# Mutating a minibinder against a chagasin domain protein

The target was Proteinase inhibitor I42 chagasin domain-containing protein, from Betaproteobacteria.

Target sequence: MSPSRALAVALTALAVAACSSNPAADPWNRAPIVRNTDASIEGRSETVKRGDTLAVHLESNPSTGYRWELTRLAGAAVAQIGIPDYQPETAAGVPRIGAPGHTTFRFRAMQPGTSSIELALRRPWETGVAPAKTVRFEISVP

Starting binder: MKLIAELDHDFDKGEIKNVKVYAEKVDGKIKFKVKVEDYSFVFYADEEVYKLEITEDLEDEEEKAKKYYYQLEGIIQDIAYILKKLAENQ

All structures and outcomes here came from computational prediction, and none was measured.

## Y81L

Y81, on the binder's first helix, rested against target P88, T90 and P95. The leucine mutant ranked worse than the starting design. It reached only P88, suggesting that this proline-rich patch suited a broad ring.

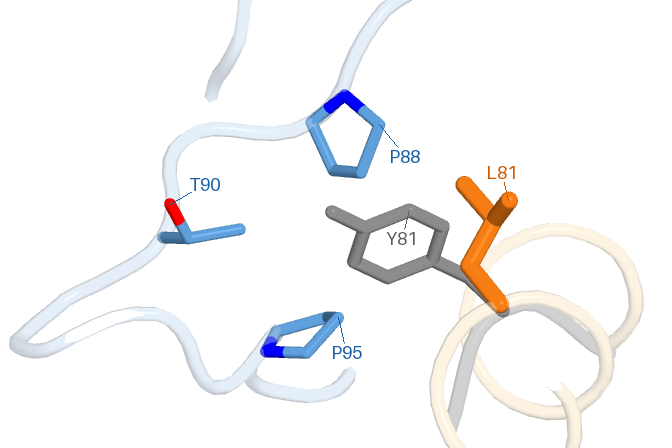
Y81L with target P88, T90 and P95, showing the old side chain in gray, the new in orange and target residues in blue. Each close-up shows one of several predicted models, with close polar atoms joined by dashes; some don't hold up in repeat predictions, and the text doesn't count them.

## D78R

Binder D78, on the same helix, touched target I97 and hydrogen-bonded to the G98 backbone. With arginine, the design scored far below the start. R78 hydrogen-bonded to target Y86 and the R96 and A99 backbones, but both original contacts vanished, and binder I75 left target I97. The long, positive side chain probably fitted this loop poorly.

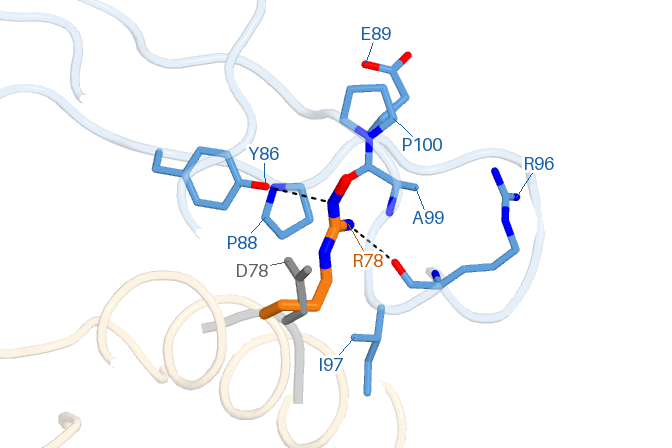
D78R with target Y86, P88, R96, I97 and A99.

## E73D

The binder's helical E73 formed a salt bridge with target R67. Aspartate reduced predicted binding. The bridge survived but the pose shifted, perhaps to accommodate the shorter reach.

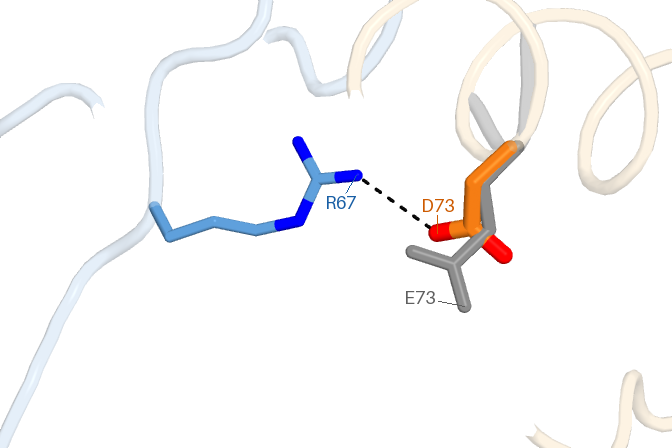
E73D with target R67.

## Q71H

Q71, also on the binder helix, lay against target S63 and T64. The histidine mutant ranked better and became the working design. H71 hydrogen-bonded to both residues' backbones and contacted target T64, G65 and W125, so a flat ring seemingly filled this site better. Elsewhere, binder D12 gained a salt bridge with target R123, and binder I82 met target R96.

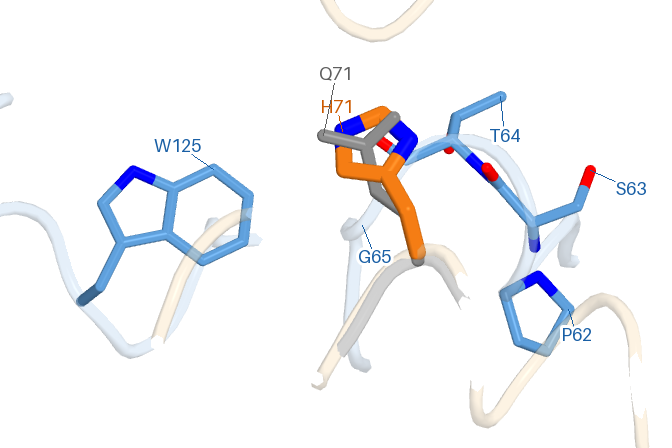
Q71H with target S63, T64, G65 and W125.

## I16T

I16, on the binder's second strand, had no lasting target contact. Threonine left predicted binding essentially unchanged and was not kept. It made no steady contact either, which likely explained the indifference.

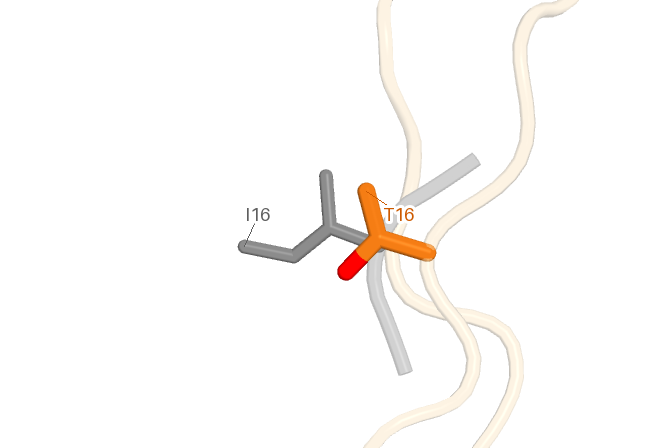
I16T, with no target residue near enough to draw.

## Y70V

On the binder helix, Y70 leaned against target R67, P124 and W125, its backbone hydrogen-bonding to R67. Valine was predicted to destabilize the complex greatly. The backbone bond remained, and V70 touched target G65, P124 and W125, but binder E63 and K66 lost W125. A small branched residue apparently could not replace the aromatic surface.

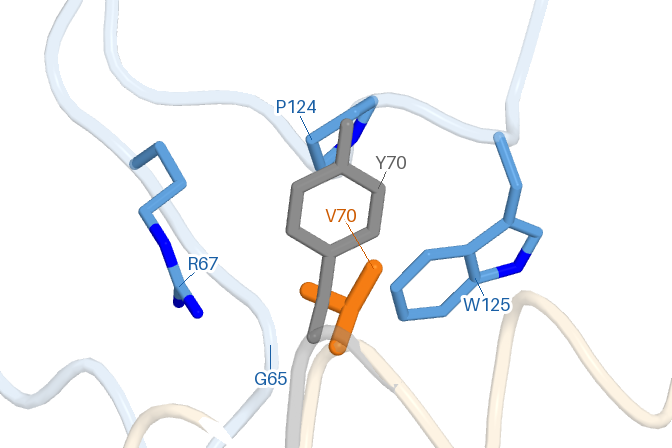
Y70V with target G65, R67, P124 and W125.

## E73T

Threonine replaced binder E73, the salt-bridge partner of target R67. This mutant scored below the working design. Only a hydrogen bond to R67 remained, and the pose moved. As with aspartate, lost length may have mattered, here along with lost charge.

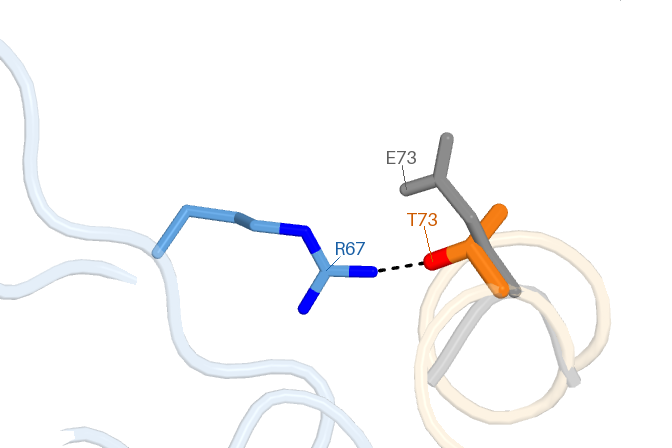
E73T with target R67, the old binder overlaid on the new pose.

## I79P

The binder's helical I79 contacted target I97. The proline mutant ranked far worse. It could not be placed reliably on the target, plausibly because proline lacks the backbone NH that a helix needs.

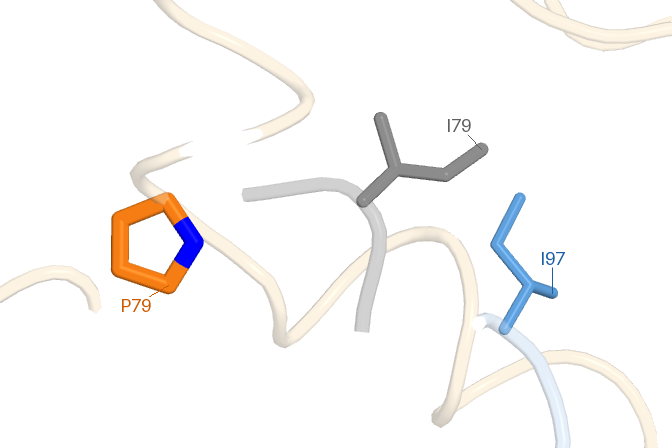
I79P with target I97, the mutant overlaid on the earlier design's pose.

## D12F/D78N/I79N

D12, on the binder's first strand, paired with target R123, while binder D78 held target I97 and G98 and binder I79 touched I97. Predicted binding fell sharply. In a shifted pose, F12 met target G93, N78 met Y86 and T103, and N79 met I83 and P84. Binder K51 also lost its salt bridge to target D85. The interface had rearranged, and no single mutation could be blamed.

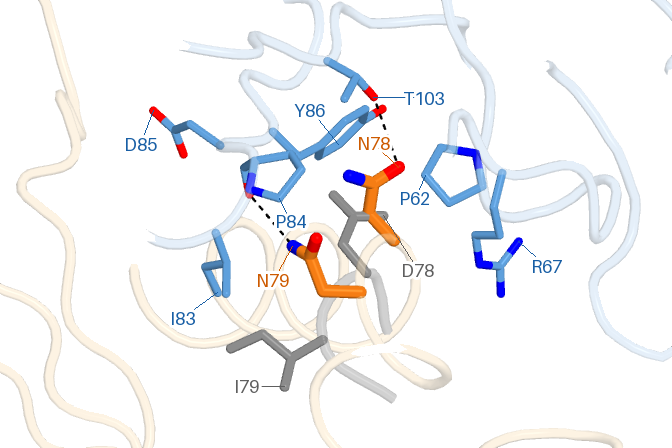
D78N and I79N with target I83, P84, Y86 and T103, the old binder overlaid on the new pose.

## H71F

Binder H71 hydrogen-bonded to the target's S63 and T64 backbones and touched T64, G65 and W125. Phenylalanine scored about level with it, and histidine stayed. F71 kept the packing without the hydrogen bonds, suggesting that the ring mattered most, although binder L7 newly touching target I97 may have compensated.

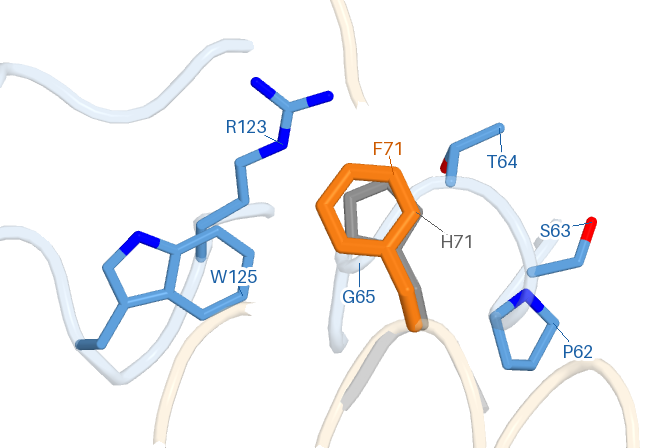
H71F with target S63, T64, G65 and W125.

## K66A/K67L/Y81V

The binder's helical K66 and K67 both lay against target W125, and binder Y81 now touched target P88 and P95. The triple mutant ranked worse. All three replacements kept those partners, so the contacts offered little explanation. Losing the ring at 81 was a candidate, given Y81L, but was not tested separately here.

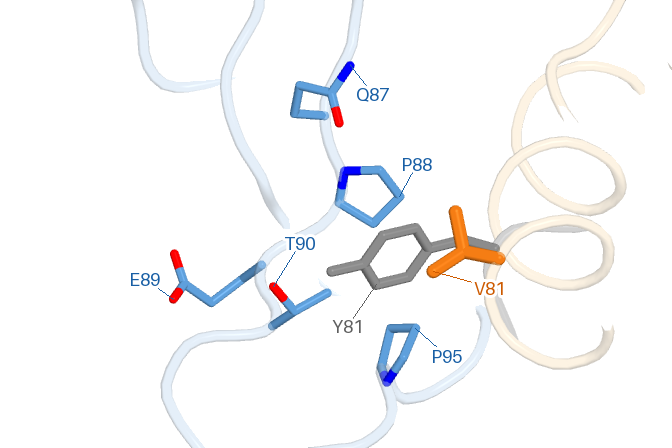
Y81V with target P88, T90 and P95.

## D78L

Leucine took the place of binder D78, which engaged target I97 and the G98 backbone. The mutation was predicted to destabilize the complex. L78 turned to target P88 and P95, and binder I82 lost target R96. Nonpolar contact apparently did not make up for aspartate's hold on the loop.

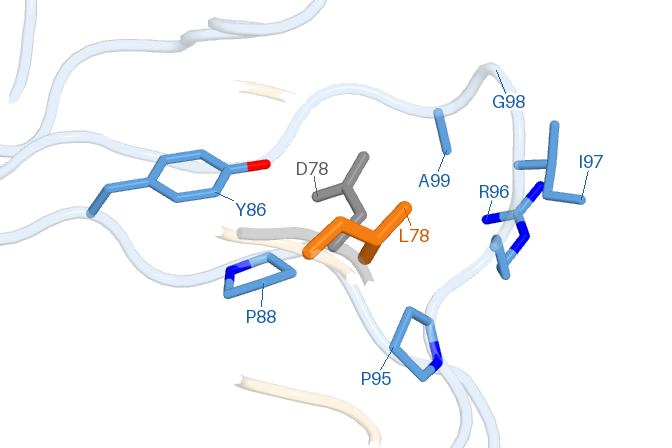
D78L with target P88, P95, I97 and G98.

## K51E/Y70I/Q77F

K51, in a binder loop, paired with target D85. Binder Y70 covered target R67, P124 and W125, and the helical Q77 touched target Y86. Together the mutations scored far below the working design. No dependable binding mode emerged. Charge repulsion at 51 and ring loss at 70 were both plausible causes, but neither was isolated.

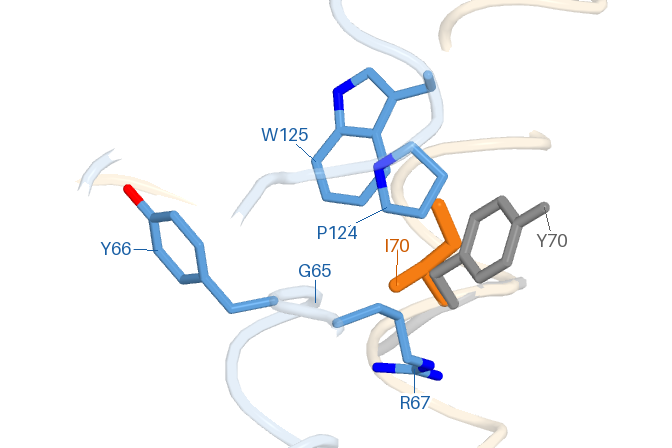
Y70I with target R67, P124 and W125, the mutant overlaid on the earlier design's pose.

## I82A

The binder's helical I82 sat against target P95 and R96. With alanine, predicted binding was about the same, and isoleucine was retained. A82 still reached P95, though binder I75 lost target I97. Bulk at 82 seemed dispensable.

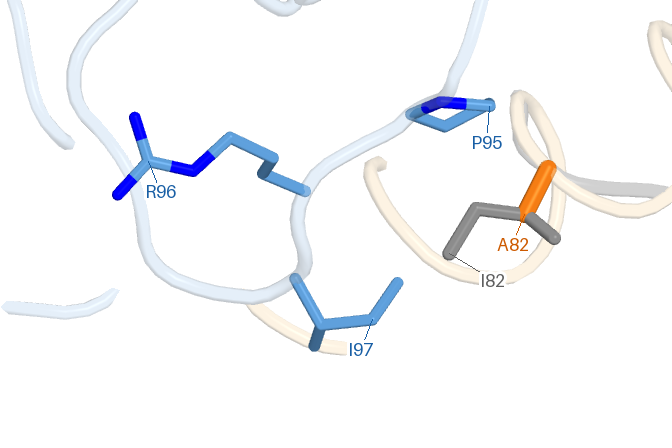
I82A with target P95, R96 and I97.

## K67N/Q77M/D78E

Binder K67 touched target W125, binder Q77 touched target Y86, and binder D78 held target I97 and G98. This combination ranked far worse. N67 kept W125, M77 added target P62, and E78 hydrogen-bonded to Y86 instead of G98. That exchange may have been costly, but this mutant alone could not establish it.

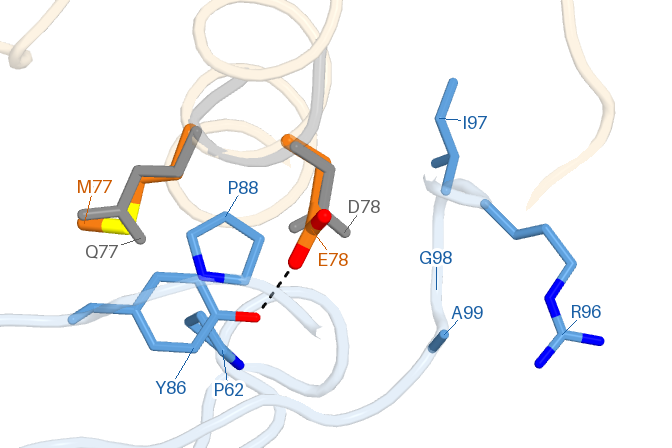
D78E and Q77M with target P62, Y86, P88, I97 and G98.

## D78E

Binder D78, with its target I97 contact and G98 hydrogen bond, was next changed to glutamate on its own. Predicted binding was greatly reduced. E78 still touched I97 and reached target P88, but again bonded to Y86 instead of G98. Since the charge was preserved, the extra methylene was the likely problem, and this mutation could have accounted for the preceding result.

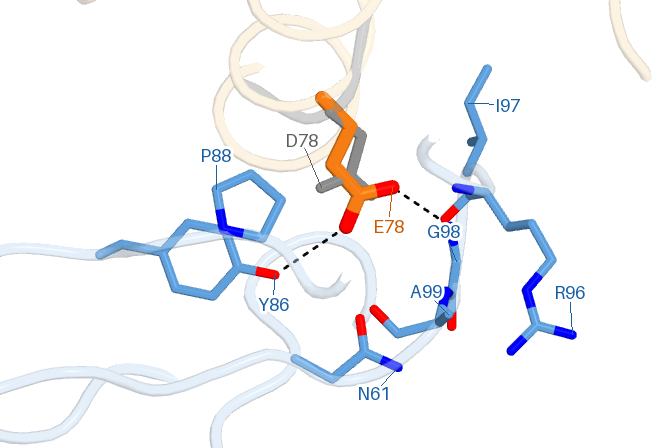
D78E with target Y86, P88, I97 and G98.

## Y70I/G74H/I82Y

Binder Y70 lay against target R67, P124 and W125, the helical G74 grazed target P62, S63 and R67, and binder I82 met target P95 and R96. The mutant scored far below the working design. Its position on the target was uncertain. Ring loss at 70 or crowding at 74 or 82 could each have contributed.

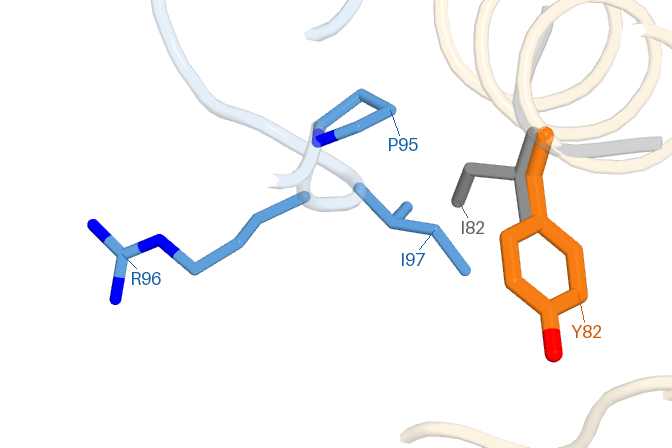
I82Y with target P95, R96 and I97, the mutant overlaid on the earlier design's pose.

## H71V/D78L/Y81N

Binder H71 engaged target S63, T64, G65 and W125, binder D78 held target I97 and G98, and binder Y81 touched target P88 and P95. These mutations were predicted to destabilize the complex severely. V71 only brushed its site, L78 lacked the G98 bond, and N81 kept just P88. Binder K51 also parted from target D85. The drop exceeded that of D78L alone, suggesting that removing one or both rings added to the cost.

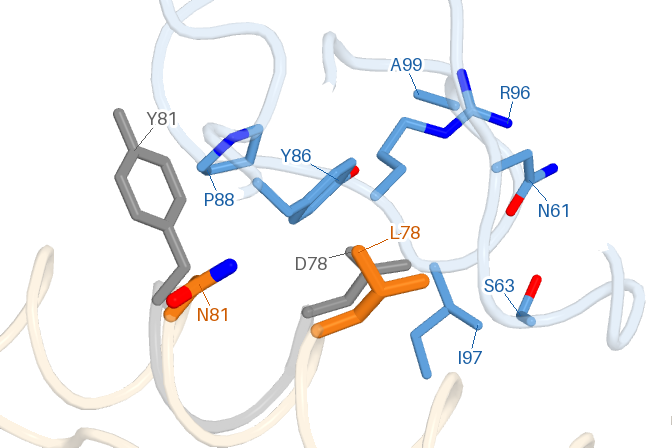
D78L and Y81N with target Y86, P88 and I97.

## I54P/Y70W/K85H

I54, in a binder loop, had no persistent target contact. Binder Y70 rested on target R67, P124 and W125, and the helical K85 touched target P95. Predicted binding improved, and this mutant became the working design. P54 stayed clear of the target, W70 kept tyrosine's contacts, and H85 added target V94. Binder Y81 gained a hydrogen bond to the target's Y86 backbone, and binder I82 moved from target R96 to I97. Larger ring surfaces may have helped, but the mutations were not tested singly.

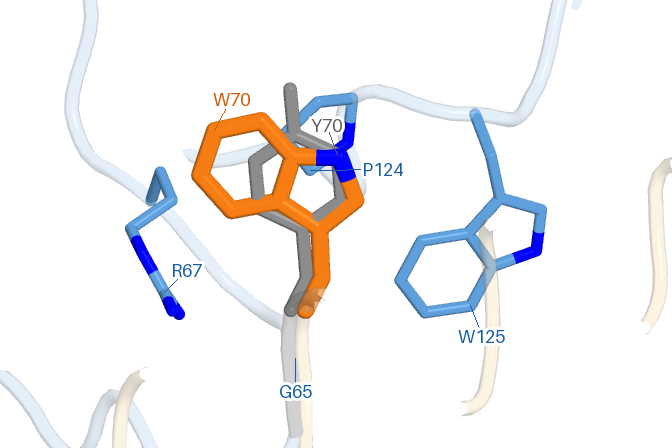
Y70W with target G65, R67, P124 and W125.

## The final design

The best design carried Q71H and I54P/Y70W/K85H. It ranked far better than the start, with a confidently predicted interface.

Final binder: MKLIAELDHDFDKGEIKNVKVYAEKVDGKIKFKVKVEDYSFVFYADEEVYKLEPTEDLEDEEEKAKKYYWHLEGIIQDIAYILKHLAENQ

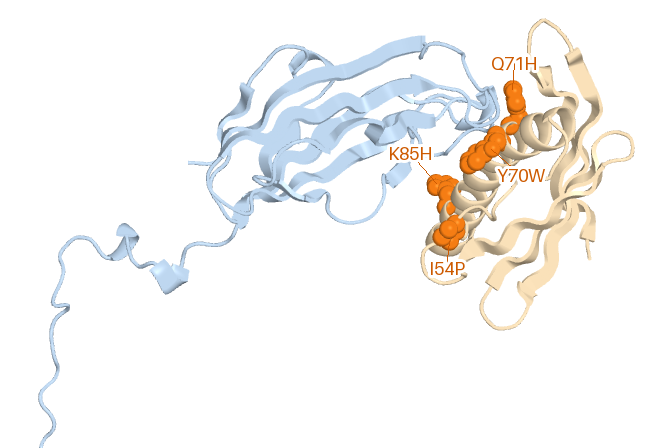
The final complex, with the target pale blue, the binder pale orange and side chains differing from the start as orange spheres.

## What this target wants from a binder

The predictions favored one helix spanning two target patches. At the first, around target S63 to R67, P124 and W125, they favored rings: tyrosine or tryptophan at binder 70, and histidine or phenylalanine at 71. Glutamate at binder 73 appeared to supply the right reach and charge for target R67.

At the second patch, target P88 and the V94 to G98 loop, they favored aspartate at binder 78, the only residue tried there that bonded to the G98 backbone, and tyrosine at 81. Binder I75 and I79 gave nonpolar contact with target I97, while position 82 tolerated alanine. The salt bridges from binder D12 to target R123 and binder K51 to target D85 were present in the final design, but their individual worth was untested.

The predictions argued against small or branched residues at binder 70 and 81, shortening 73, replacing D78 even with glutamate, and putting proline in the helix at 79.